# Minibinder substitutions against Prosthecobacter ParE

The target is the plasmid stabilization system protein ParE from Prosthecobacter.

Target sequence: MTAPIYSRAAQGDLQDIWAYVAQHNPEAADALEADIRAEAEHLAALPTLGHRRRDLTRHDLWFRTVRKNYLIVYRVGTQLEIVRILHGARDAVHELH

Starting minibinder: MKVDLSGKSRDAIVAILRQAYETMKEEVAELPPERRENAEYRLGKIARMAEIAVEALDEPDGDLSAAQENYRAEVERIFQ

All structures and outcomes described here are model predictions, untested by experiment.

## Helix 2 opposite the target's Q15 and D16

The first mutant carries G44Y, in binder helix 2, and is predicted to be a far weaker binder than the starting design. G44 only grazes the target's Q15, and with tyrosine there the binder cannot be placed reliably on ParE. Glycine may let the helix approach the target more closely than a large ring allows.

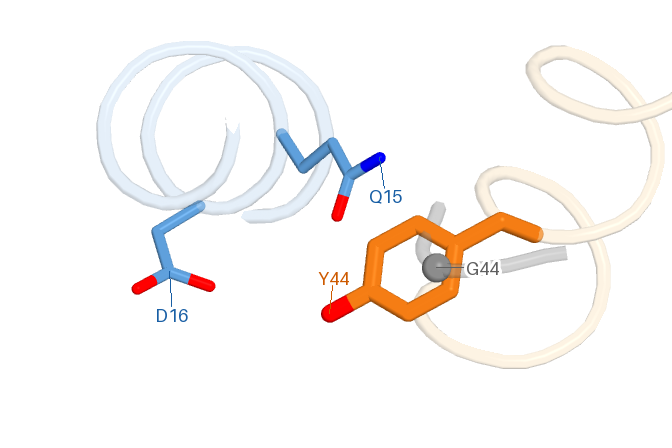
G44Y is shown near Q15 and D16, with the old residue in gray, the new side chain in orange and the target's residues in blue. Here and below, any dashes link polar atoms that lie close in one sampled model; the text counts only contacts that most of the models share.

R48L, one turn along, is predicted to be strongly deleterious relative to the start. The binder's R48 lies against the target's Q15 and D16 and forms a salt bridge with D16. Leucine yields no convincing complex, probably because it leaves that carboxylate beside a hydrocarbon group with no positive partner.

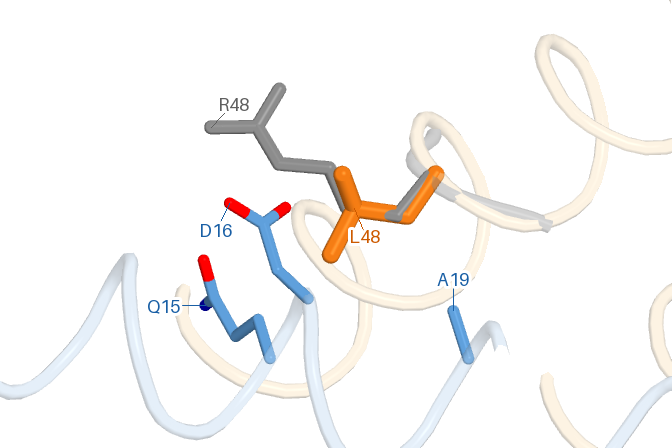
R48L is laid onto the earlier design's pose, with target residues Q15, D16 and A19.

E40N is predicted to be neutral, so the starting design remains the best design so far. Glutamate and asparagine both make only marginal contact with the target's Q15, which suggests that the negative charge here contributes little.

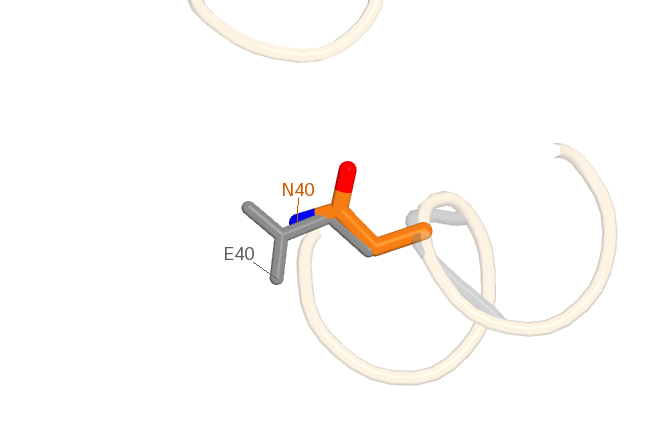
E40N is shown with no target residue near enough to draw.

The mutant combining Y41F and R48K is a better predicted binder and becomes the best design so far. The binder's Y41 packs against the target's Q11, Q15 and E33 and hydrogen-bonds to E33 and R37. F41 gives up those two bonds and the E33 packing, rests against Q11, L14 and Q15, and keeps a backbone hydrogen bond to Q15. K48 preserves arginine's contacts, including the salt bridge to the target's D16, while the binder's K45 loses its packing against Q15.

A nonpolar ring against L14 may be worth more than the hydroxyl's hydrogen bonds, but neither substitution is tested alone, so neither can take the credit. Both are carried forward.

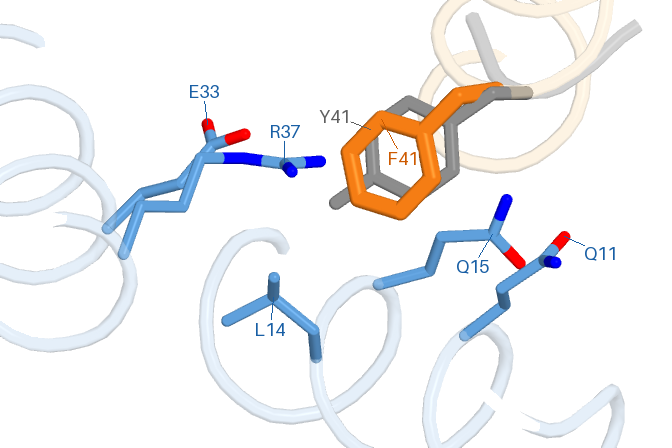
Y41F is shown among target residues Q11, L14, Q15, E33 and R37.

## Helix 3 at the target's D30, and the contact face of helix 2

With R77S, in binder helix 3, predicted binding is weaker than for the best design so far. R77 forms a salt bridge with the target's D30, whereas the short, uncharged serine makes no lasting contact. The binder's N70 gains a hydrogen bond to the backbone of the target's Q23, apparently too little to replace the charge pair. R77 stays.

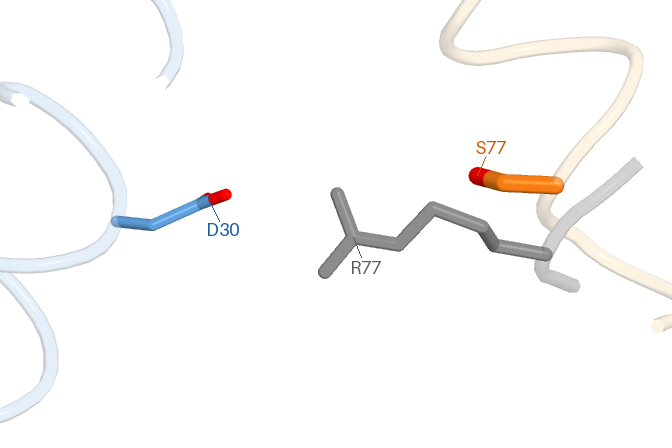
R77S is shown with the target's D30.

K48Y is predicted to be highly damaging. The lysine's packing against the target's Q15 and D16 and its salt bridge give way to a complex with no dependable arrangement. Tyrosine can donate a hydrogen bond, but like leucine it lacks the positive charge that D16 seems to require.

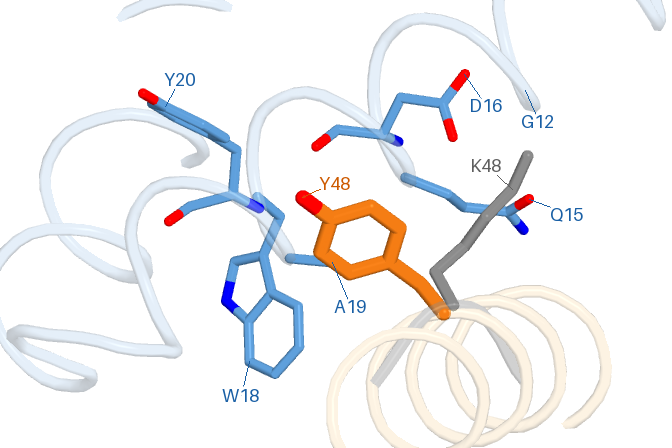
K48Y is overlaid on the earlier design's pose, near target residues including Q15, D16, A19 and Y20.

Together, F41Q and I52N give a far poorer predicted binder, whose position on ParE is uncertain. In the best design so far, F41 sits against the target's Q11, L14 and Q15, and I52 against A19 and Q23. Polar amides plausibly weaken nonpolar packing at both ends of this face of helix 2, though their separate costs are unknown.

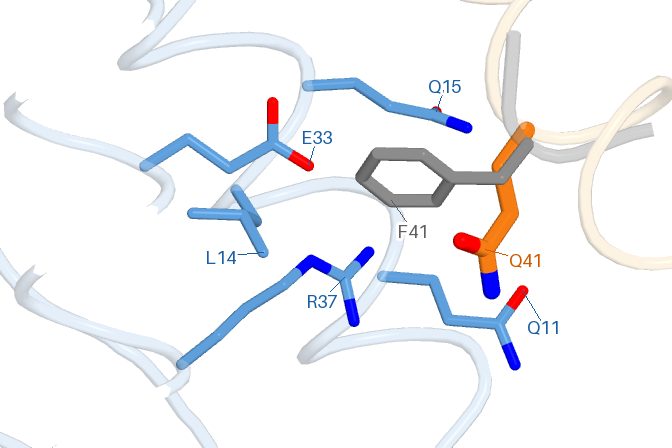
F41Q is laid onto the earlier design's pose, with target residues Q11, L14, Q15, E33 and R37.

The K48V mutant is expected to be a much weaker binder. Valine is short and uncharged, so it cannot reproduce lysine's salt bridge with the target's D16, and no reliable complex emerges. Its branching also suits helices poorly, but helix-friendly leucine fares badly too, making the missing charge the simpler explanation.

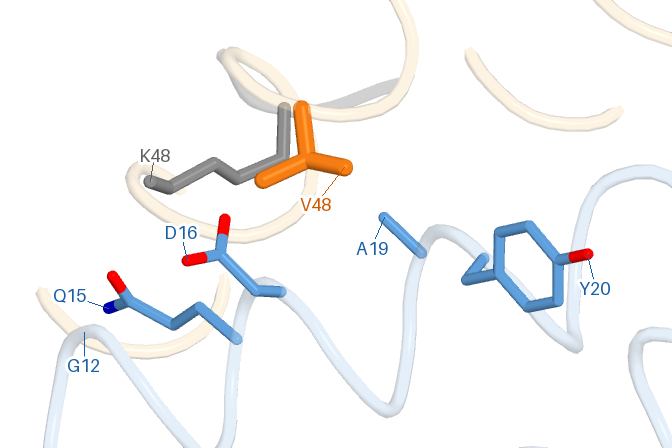
K48V is superimposed on the earlier design's pose, near target residues G12, Q15, D16, A19 and Y20.

E40T is predicted to be tolerated, with no clear gain, and is not kept. Threonine brushes the target's Q15 just as glutamate does. With asparagine also neutral, binder position 40 appears to lie at the fringe of the interface.

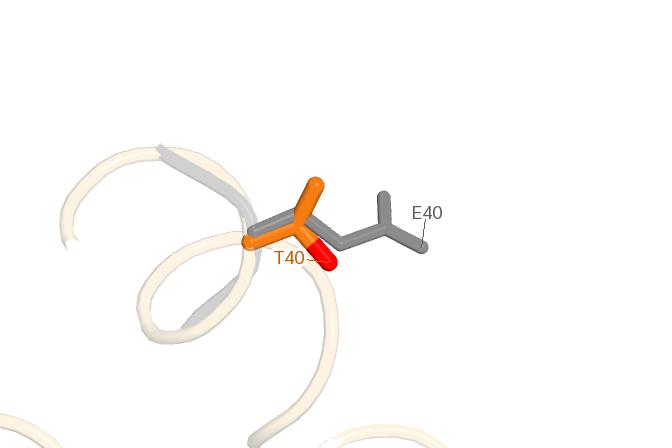
E40T is shown without target residues, as none is close enough.

Predicted binding is much weaker with G44N. Glycine's light contact with the target's Q15 is replaced by an unresolved binding mode. Asparagine is considerably smaller than tyrosine, so the two results suggest that even a modest side chain is hard to accommodate here.

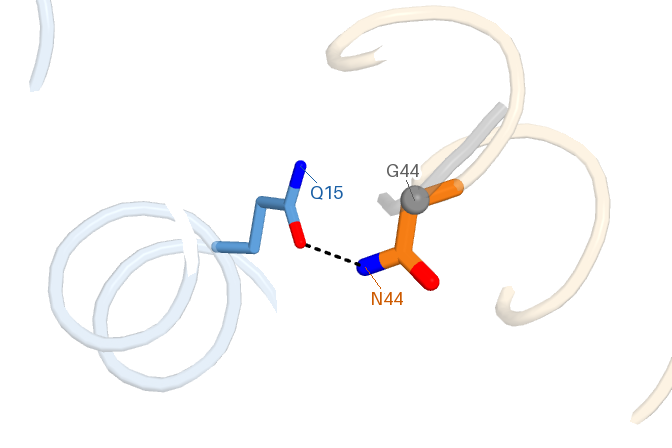
G44N is shown beside the target's Q15.

## Binder positions outside the contact face

I46V, in helix 2, is predicted to be strongly beneficial and joins Y41F and R48K in the best design so far. Neither isoleucine nor valine makes a persistent contact with ParE, so the contacts do not explain the gain. Removing one methylene group might adjust how the binder's helices fit together, but that is conjecture.

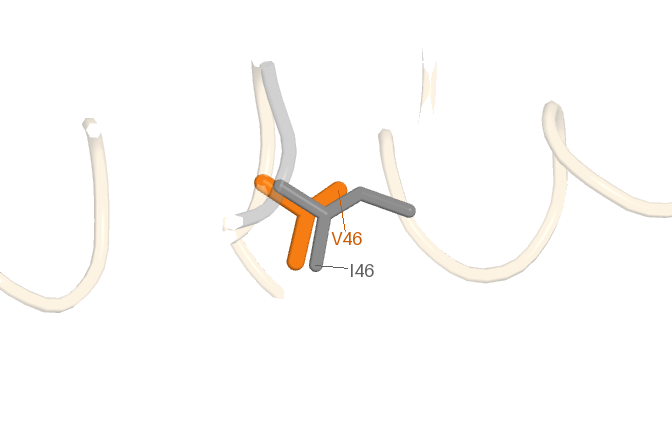
I46V is shown with no target residue within drawing range.

Adding G62F, in a binder loop, is predicted to be advantageous, and this mutant becomes the best design so far. Again the contacts offer no explanation, since neither residue engages the target steadily. Phenylalanine could restrict the loop's flexibility or pack against the binder itself.

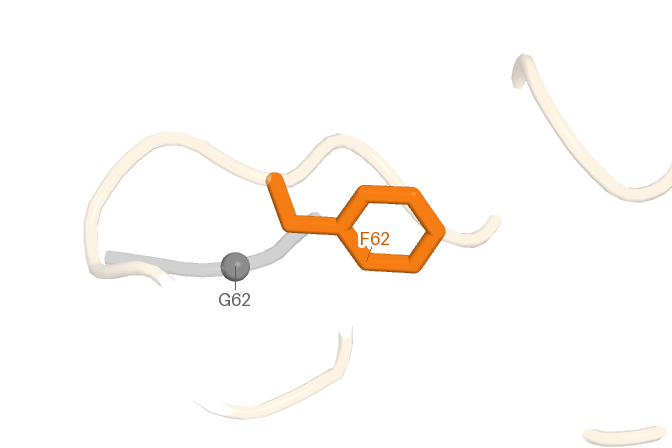
G62F is shown with the old binder laid onto the new pose and no target residue close enough to draw.

## Helices 2 and 3 along the target's Q11 to Q23 stretch

The pair G44K and K45I is predicted to be severely deleterious compared with the best design so far. The binder's K45 lies against the target's Q15 and W18 in that design and forms a salt bridge with E33, while G44 skims Q15. The mutant has no well-defined placement. Isoleucine cannot pair with E33 and lysine at 44 may crowd the interface, and either could account for the loss.

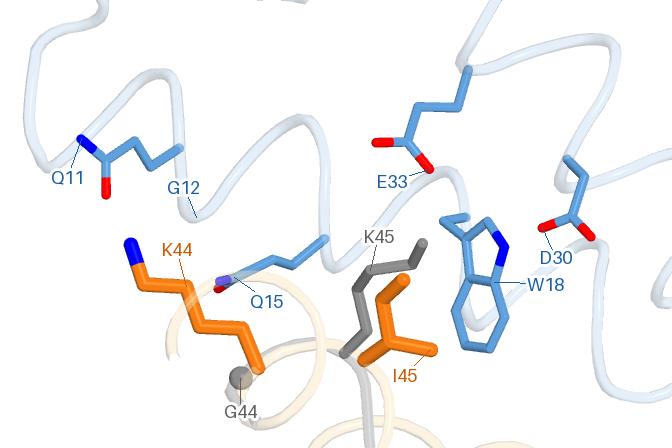
K45I and G44K are laid onto the earlier design's pose, near target residues including Q15, W18 and E33.

G44E with N70E makes a far poorer predicted binder. Both original residues touch ParE only lightly, G44 at Q15 and N70, in helix 3, at A22 and P26, yet the mutant gives no trustworthy complex. Losing the glycine could be sufficient, given the single substitutions at 44, so this says little about N70E itself.

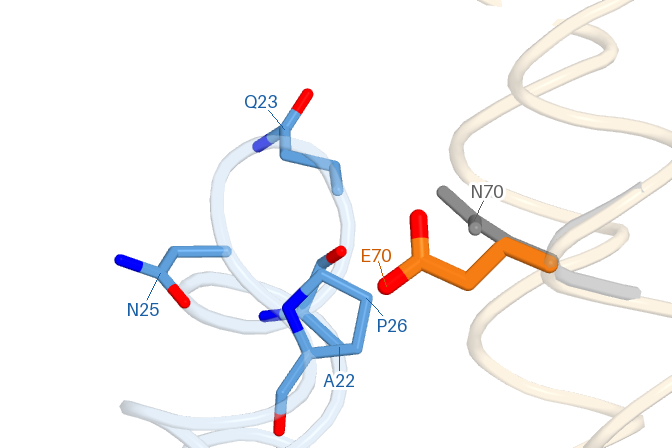
N70E is overlaid on the earlier design's pose, with target residues A22, Q23, N25 and P26.

For K48E, predicted binding is far weaker, and the bound arrangement is uncertain. Glutamate would put a negative charge where lysine pairs with the target's D16. Turning a salt bridge into a likely repulsion fits the view that this position needs a cation.

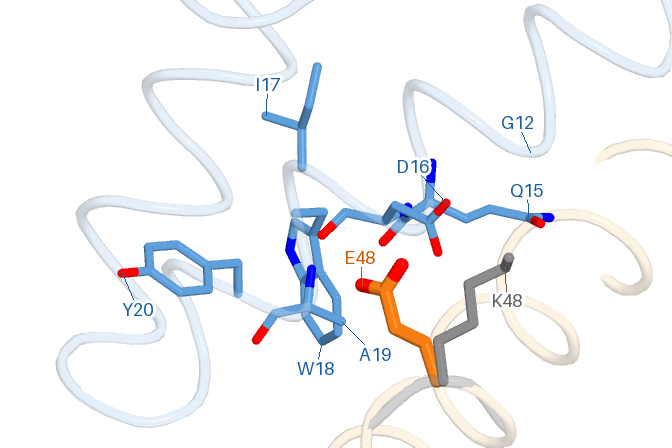
K48E is superimposed on the earlier design's pose, near target residues including Q15, D16 and A19.

Combining F41T with K48H is predicted to be very damaging, with no settled position for the binder. F41 now packs against the target's Q11, L14, Q15 and R37, a surface that threonine is probably too small to cover. Histidine is shorter than lysine and mostly uncharged at neutral pH, making it a doubtful partner for the target's D16. The two effects cannot be separated.

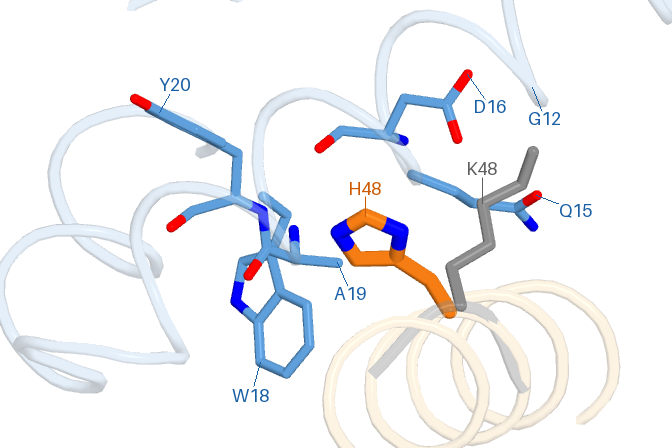
K48H is laid onto the earlier design's pose, near target residues including Q15, D16, W18 and A19.

The mutant carrying F41I and K45Y is expected to be a much weaker binder, and it has no reliable bound structure. Isoleucine keeps position 41 nonpolar but lacks the flat ring that lies against the target's Q11, L14, Q15 and R37. Tyrosine at 45 cannot keep lysine's salt bridge with the target's E33 and may fit poorly beside W18. Either change, or both, could be responsible.

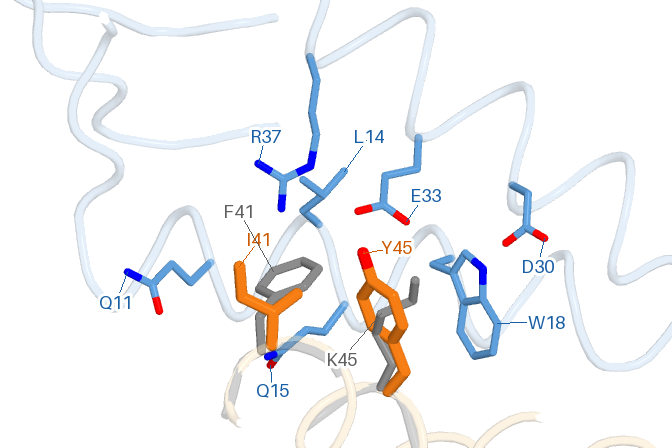
K45Y and F41I are overlaid on the earlier design's pose, near target residues including L14, Q15, W18, E33 and R37.

I52M is predicted to be neutral and is not carried forward. The binder's I52 contacts the target's A19 and Q23, and the longer methionine keeps both while also reaching Y20. This patch seems to accept either nonpolar side chain, with no evident reward for the extra contact.

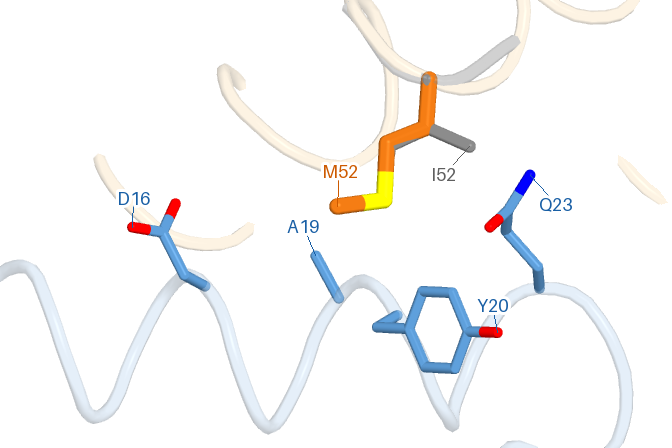
I52M is shown with target residues D16, A19, Y20 and Q23.

## The interface as a whole

The best design of the series carries Y41F, I46V, R48K and G62F. It is a far better predicted binder than the start, and its interface is modelled with confidence.

Its sequence is: MKVDLSGKSRDAIVAILRQAYETMKEEVAELPPERRENAEFRLGKVAKMAEIAVEALDEPDFDLSAAQENYRAEVERIFQ

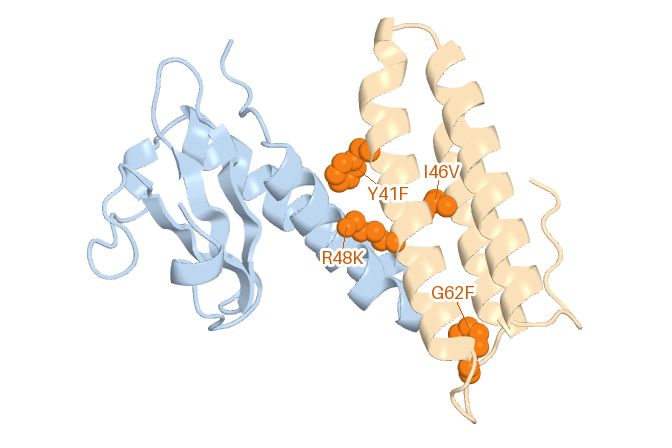
The whole final complex is shown with ParE in pale blue, the binder in pale orange and the side chains that differ from the start as orange spheres.

The predictions favor a binder that meets ParE's helical surface with positive side chains opposite its acidic residues. The clearest case is lysine or arginine at binder position 48, facing the target's D16, where uncharged and acidic replacements are best avoided. R77 opposite the target's D30 is also supported by a single substitution. K45 pairs with the target's E33 and is worth keeping, although it is only ever changed alongside another residue.

Around these charges, the models favor nonpolar packing: an aromatic ring at binder position 41 against the target's Q11, L14, Q15 and R37, and isoleucine or methionine at 52 against A19 and Q23. The evidence against smaller or polar residues at those positions comes only from double mutants. The binder's M49 and E74 both contact the target's W18, and E74 sits near the like charge of D30, but neither binder residue is varied.

Binder position 44 is best left as glycine, since every mutant with a side chain there is predicted to bind far more weakly, whereas position 40 tolerates both polar replacements tried. Away from the interface, the predictions favor V46 and F62, for reasons that the target contacts do not reveal.